Scientist: This site on a bacterial MPN domain-containing protein mixes greasy side chains with lysines and arginines. How does a helical minibinder cover the former while accommodating the charges?

The target sequence: MNTTIYEKLEKYNKAIENKKIILSSSENVFNYIKTQFQGLNKEIVFFIGMDTKNQVRYKKLIFQGGLNYSIVETRQIIKECLINDLSGFFLIHNHPSGVVTPSEEDINITQRLKKASDLMNIRFLDHLILNYEENVYYSLFDNDKF

The starting binder: MLSEEQEATLFVIDAAIDIFEDIVEKDGDEDAKKEAAALRSFRKQVLALFIGLSKKKGSKDENEKLLRKAIIFKVRERLAKFFDKKQ

Modelled complex:
Amino acid sequence: MNTTIYEKLEKYNKAIENKKIILSSSENVFNYIKTQFQGLNKEIVFFIGMDTKNQVRYKKLIFQGGLNYSIVETRQIIKECLINDLSGFFLIHNHPSGVVTPSEEDINITQRLKKASDLMNIRFLDHLILNYEENVYYSLFDNDKF
Amino acid sequence: MLSEEQEATLFVIDAAIDIFEDIVEKDGDEDAKKEAAALRSFRKQVLALFIGLSKKKGSKDENEKLLRKAIIFKVRERLAKFFDKKQ
């Protein structure tokens, strides 16, 4: 059993929770998270869990190797919402191509997650697609995609 | 067929089952195993209920919206009780 890896990730997440970081705009989120995407050749997904004061409680790399749009990734997001006492969350990912406009599947996944989050009374605050190297992002919320 | 809102409800139940199954896989926890089984049984009952409701009434029925939220509340309550026992 590889429990030491999970313990290390949990401690890292807890250390981030102790910071009083306020995220109140898509630009704030982009600047906060973008360095995590530096130099990547593959798609990764980050989850940022928030409290009622728009303070970051934790961030977590949700990683799904080999698949760009996976039901497994969306189910993991719901699991984070169910386990942790959150008021809201952000999702951030990249495309290996560097393109920041959402695919149809990105939009469909976002809308499905919005419905689930509403049932849980947890605010799905935004979904960003970013490109660190070009210093650009696309906010699905700001572009009325959900 | 199920509405998108009914599917989202089942999706949340599925995520809760996965939480307990992850605990079983890591720790062999017998209480988590019982909770996963209970939620799988509950999921079947919820699905059967939704299939019956879909024949005439849509997801926009105010009573069904309250039902879906009550279902999710019960799921979250079971999770909370489980983790409170493990404190």

Colleague: Binder helix 1 lays F11, V12, A15 and I19 across the target's hydrophobic patch, while E4, D18 and D22 pair with target K115, R75 and K79. Helix 3 meets the region around target M120. All structures and binding outcomes here are computed estimates, not measurements. Each variant mutates the template, the best binder so far.

Scientist: What happens with K to A at position 69, I to F at 72 and L to Q at 79, all in helix 3?

Colleague: The variant ranks far lower, with no reliable pose. In the template, K69 hydrogen-bonds to target N121, I72 rests on target L119 and M120, and L79 on target L82. Lost bonding, added bulk or added polarity could each be responsible.

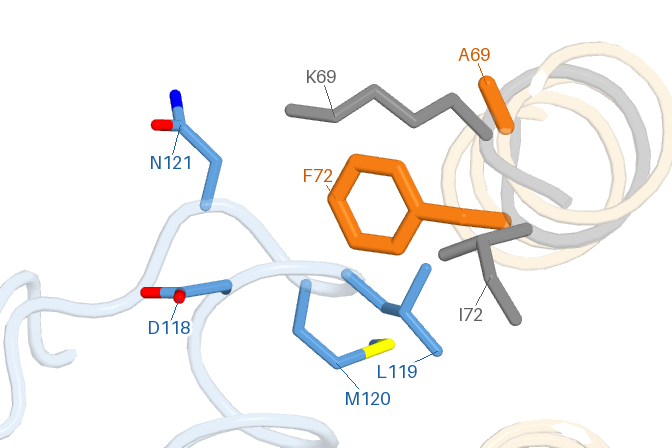
I to F at position 72 and K to A at 69 near target L119, M120 and N121, with old side chains gray, new ones orange and target residues blue. Throughout, dashed lines are the polar contacts of just the one model drawn; the text follows the consensus of the predictions, so the two can differ.

Scientist: And I to E at position 19 with K to I at 26?

Colleague: Predicted binding is far weaker, and the pose uncertain. K26 has no steady contact, but I19 lies against target K79, L82 and I83, where burying a carboxylate is probably costly.

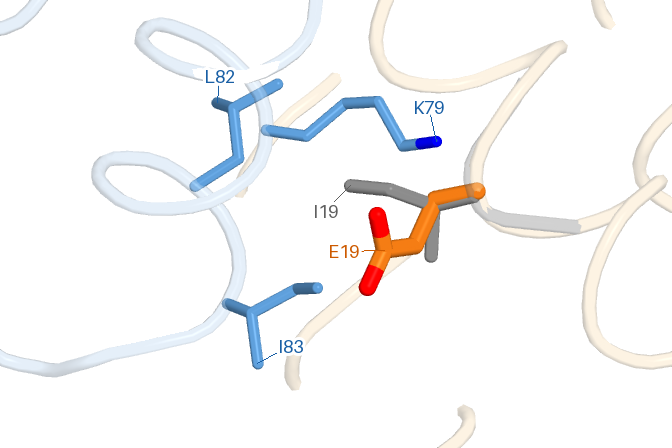
I to E at position 19, overlaid on the template's pose, with target K79, L82 and I83.

Scientist: How about I to K at position 51, K to R at 69 and R to K at 78?

Colleague: That ranks lower. R69 loses the hydrogen bond to target N121 without replacing it, and binder D18 stops packing against target R75. Positions 51 and 78 make no lasting contact before or after, though indirect effects remain possible.

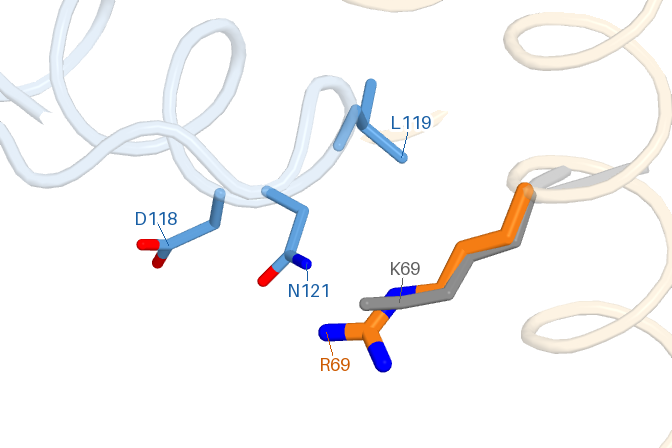
K to R at position 69, with target D118, L119 and N121.

Scientist: What of F to H at position 11 and D to N at 22?

Colleague: It ranks far lower and cannot be placed confidently. Histidine offers a smaller, more polar ring where F11 covers target I71, T74, R75 and I78, and asparagine lacks the charge that pairs with target K79. Either might matter.

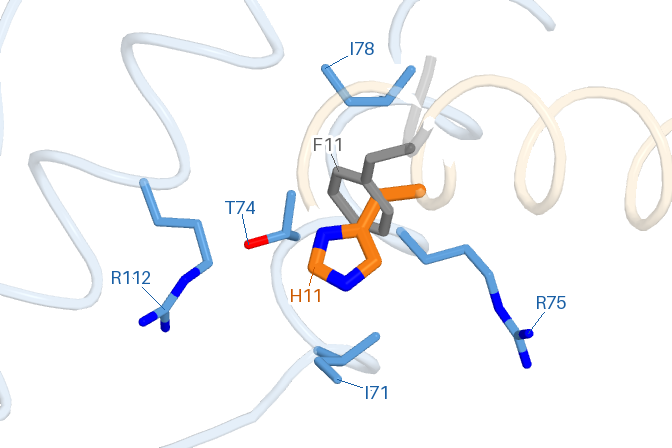
F to H at position 11, with target I71, T74, R75, I78 and R112.

Scientist: Suppose we take F to R at position 11, D to E at 18 and K to H at 69?

Colleague: Binding is predicted to be much weaker, with no dependable pose. Arginine near target R75 and R112 may be repelled, although the mutations also alter the partners of target R75 and N121.

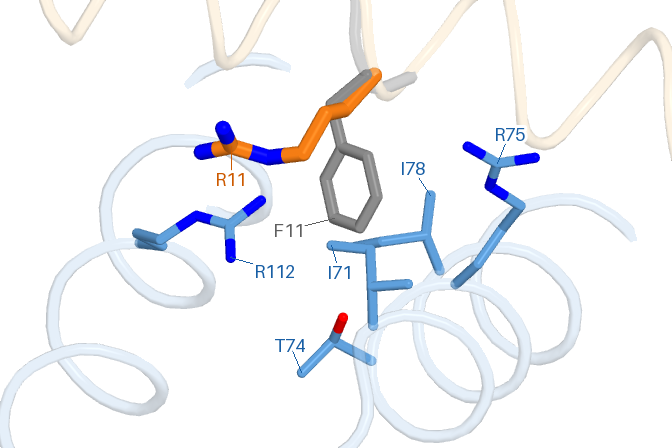
F to R at position 11, overlaid on the template's pose, with target T74, R75 and R112.

Scientist: What about D to Y at position 27 and K to Y at 69?

Colleague: This variant ranks higher and becomes the template. Y27 reaches target Y6 and L9, where aspartate had no stable contact. Y69 trades the bond to target N121 for one to the backbone of target D118, and lies against that residue and L119. Both rings plausibly help by covering more surface.

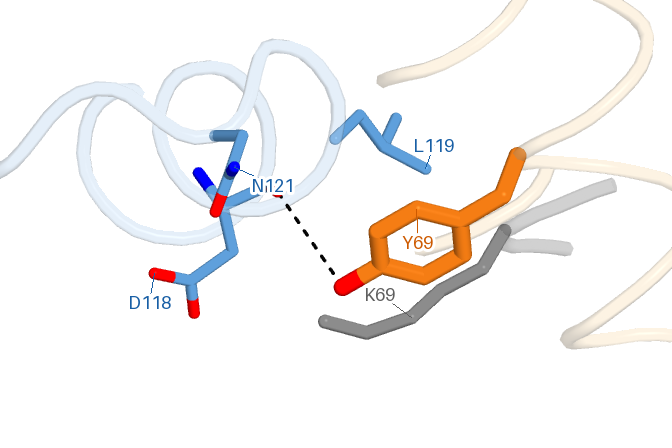
K to Y at position 69, with target D118, L119 and N121.

Scientist: And F to D at position 11 with R to M at 76?

Colleague: It is predicted to bind more weakly. D11 forms a salt bridge with target R112 but gives up the ring's contacts with target R75 and I78. M76 keeps touching target L82 but cannot donate arginine's hydrogen bond to the target M120 backbone. The binder shifts, and its V12 leaves target I78, L82 and A116. New salt bridges from binder E5 and E7 apparently do not compensate.

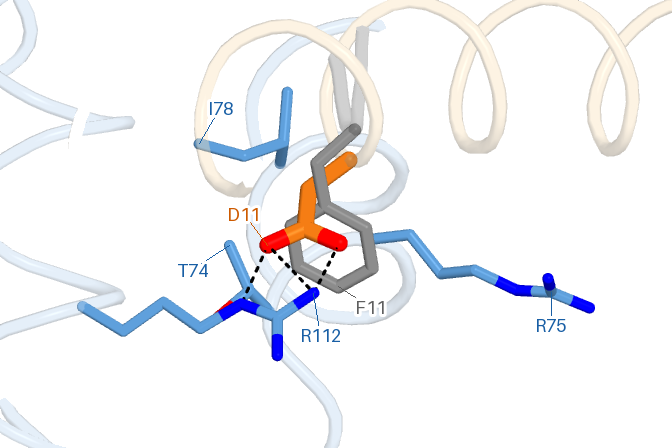
F to D at position 11, with target T74, R75, I78 and R112.

Scientist: How do V to S at position 12 and A to F at 15 fare?

Colleague: They rank far lower, without a credible pose. V12 sits among target I78, L82, A116 and M120, an awkward place for a hydroxyl. A15 faces target I78, perhaps too closely to admit a ring.

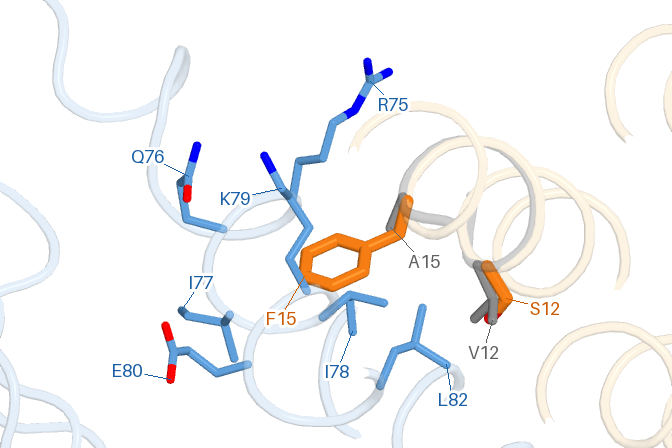
A to F at position 15 and V to S at 12, overlaid on the template's pose, with target R75, I78, K79 and L82.

Scientist: And D to L at position 18 with I to T at 19?

Colleague: Predicted binding weakens sharply, and no pose is trustworthy. Leucine cannot keep the salt bridge to target R75, and threonine offers less hydrocarbon to target L82 and I83. Their effects cannot be separated.

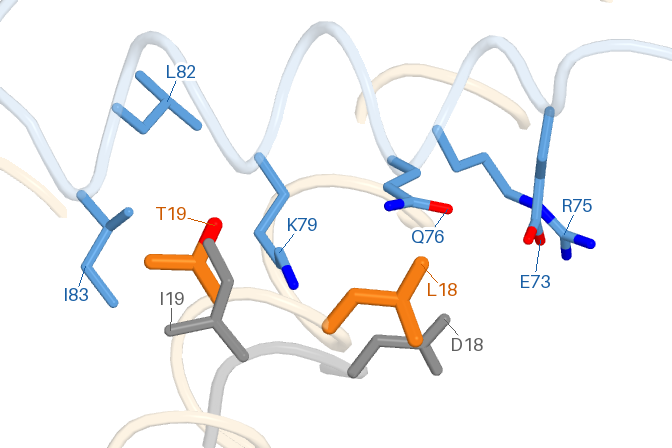
D to L at position 18 and I to T at 19, with target R75, K79, L82 and I83.

Scientist: What comes of E to Q at position 4, I to E at 23 and Y to F at 27?

Colleague: The variant ranks far lower, its placement unresolved. Q4 removes the charge facing target K115, E23 puts a charge where isoleucine meets target Y6, and F27 drops a hydroxyl near target Y6 and L9. I suspect E23, though nothing isolates it.

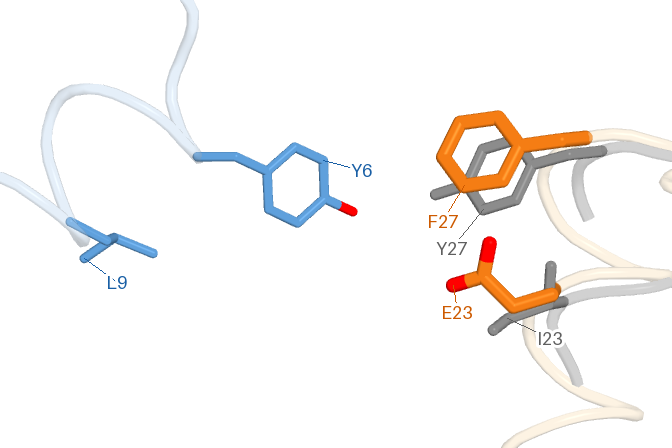
Y to F at position 27 and I to E at 23, with target Y6 and L9.

Scientist: How about R to P at position 68 and F to K at 83, in helix 3?

Colleague: This one is predicted to bind more tightly and takes over as template. Position 68 only grazes target L119 either way. K83 gives up phenylalanine's contact with target T4 and brushes target I83 and D85, where its charge may suit the aspartate. Yet binder Y27 leaves target Y6, Y69 loses its hydrogen bond, and E4 loosens from target K115, so the contacts explain little.

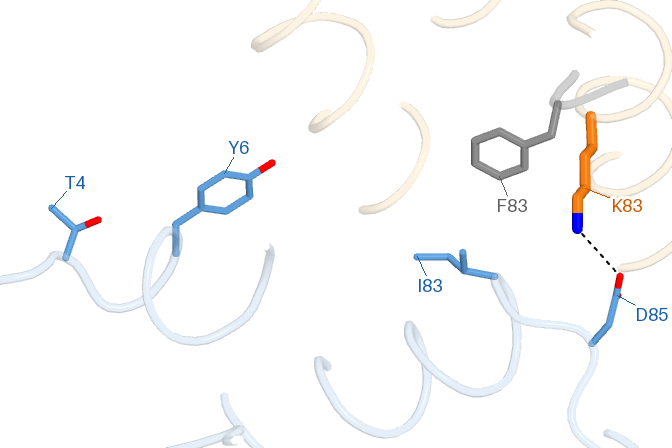
F to K at position 83, with target T4, Y6, I83 and D85.

Scientist: And T to H at position 9, V to A at 12 and D to L at 22?

Colleague: It ranks far lower, with no convincing pose. T9 only skims target L119, so likelier causes are shrinking V12 within the hydrophobic patch and losing the salt bridge to target K79.

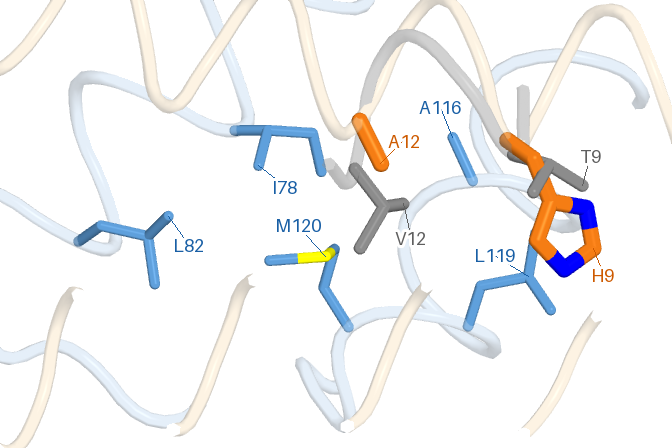
V to A at position 12 and T to H at 9, with target I78, L82, A116, L119 and M120.

Scientist: What if F to D at position 11 accompanies D to E at 18?

Colleague: The pair ranks lower. D11 pairs with target R112, as does binder E7, and the longer E18 bridges both target R75 and K79. Those gains seem not to repay losing the ring's cover of target I71 and I78.

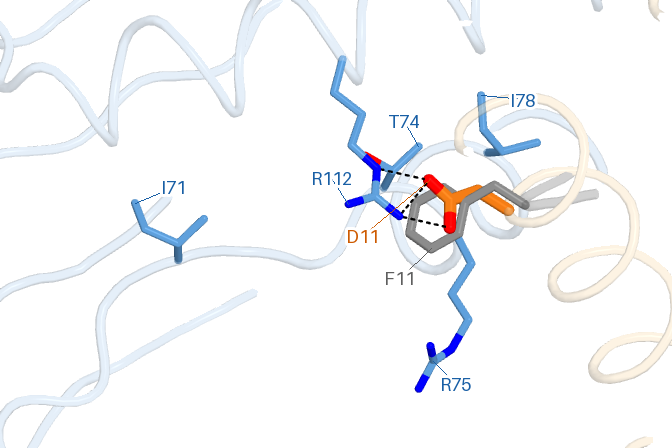
F to D at position 11, with target I71, T74, R75, I78 and R112.

Scientist: And F to R at position 11 with Y to A at 69?

Colleague: Much weaker binding is predicted. R11 replaces the ring's packing with a positive charge close to target R112, suggesting repulsion. A69 also loses tyrosine's hold on target L119, so both may contribute.

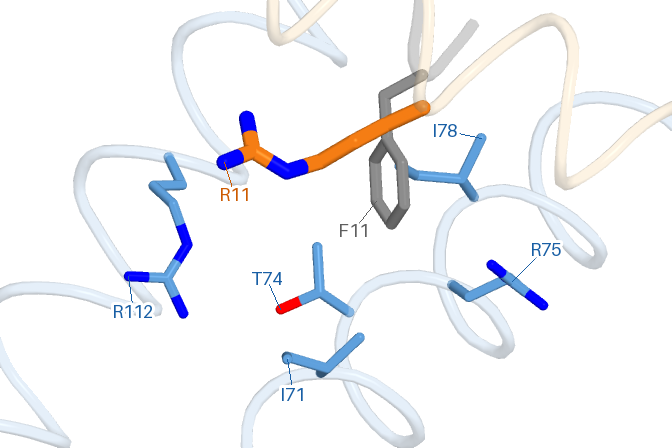
F to R at position 11, with target I71, T74, R75, I78 and R112.

Scientist: What about E to L at position 4, E to L at 7 and F to D at 11?

Colleague: That ranks higher and becomes the template. Where the glutamates made little contact, L4 lies against target Q111, R112 and K115, and L7 against R112. D11 exchanges the ring's broad packing for contact with target T74 and a salt bridge to R112. The pose shifts, drawing binder A15 onto target R75 and K79 and binder V12 away from target I78 and L82. Since D11 appears in lower-ranking variants too, it may need the leucines covering the hydrocarbon stems of those long target side chains.

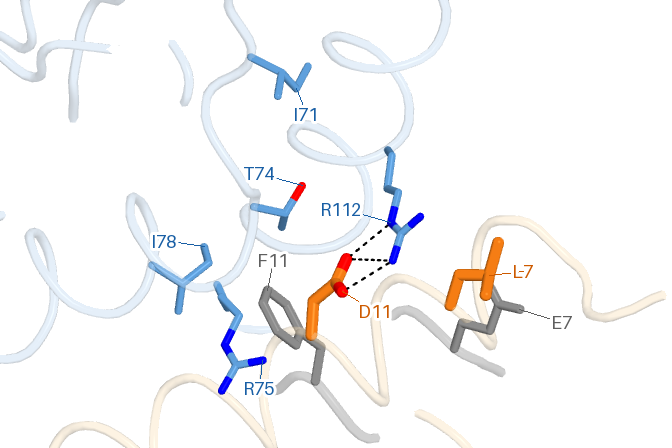
F to D at position 11 and E to L at 7, with target T74, R75, I78 and R112.

Scientist: And D to V at position 11 with K to I at 26?

Colleague: Predicted binding is weaker. V11 touches target R75 and I78 but forfeits the salt bridge, while I26 merely brushes target L9. The binder moves, and its L4 leaves target Q111 and R112, suggesting that the aspartate and leucines work together.

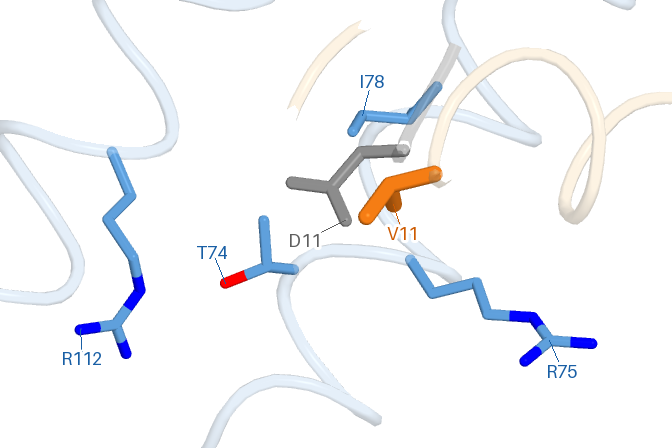
D to V at position 11, with target T74, R75, I78 and R112.

Scientist: Which design is best overall?

Colleague: The one carrying L4, L7, D11, Y27, P68, Y69 and K83. It ranks far higher than the start, with a confidently predicted interface.

Its sequence: MLSLEQLATLDVIDAAIDIFEDIVEKYGDEDAKKEAAALRSFRKQVLALFIGLSKKKGSKDENEKLLPYAIIFKVRERLAKFKDKKQ

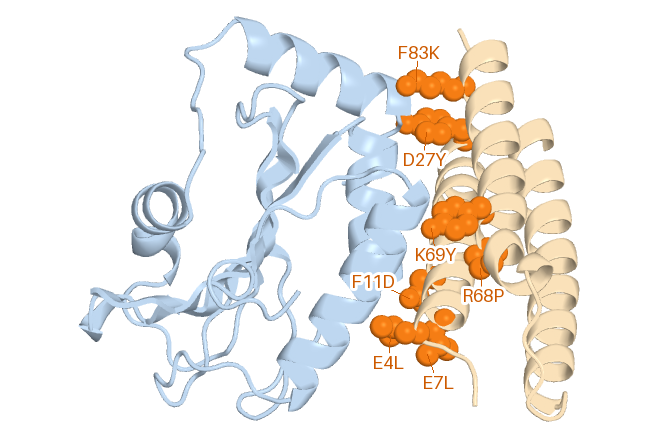
The whole final complex, with the target pale blue, the binder pale orange and side chains differing from the start as orange spheres.

Scientist: So what does this target want from a binder?

Colleague: The predictions favor a nonpolar center, with binder V12, a small A15 and I19 covering target A116, M120, I78, L82 and I83. Alongside it, they favor binder acids: D14 and D18 for target R75, D22 for target K79, and D11 for target R112 when leucines occupy positions 4 and 7. In helix 3, Y69 and I72 cover target L119, R76 bonds to the target M120 backbone, and K83 pairs with target D85.

Because the mutations come in groups, individual roles are inferences. The variants argue against positive charge at binder position 11, smaller or polar residues at 12 and 19, bulk at 15, and removing the acids at 18 and 22.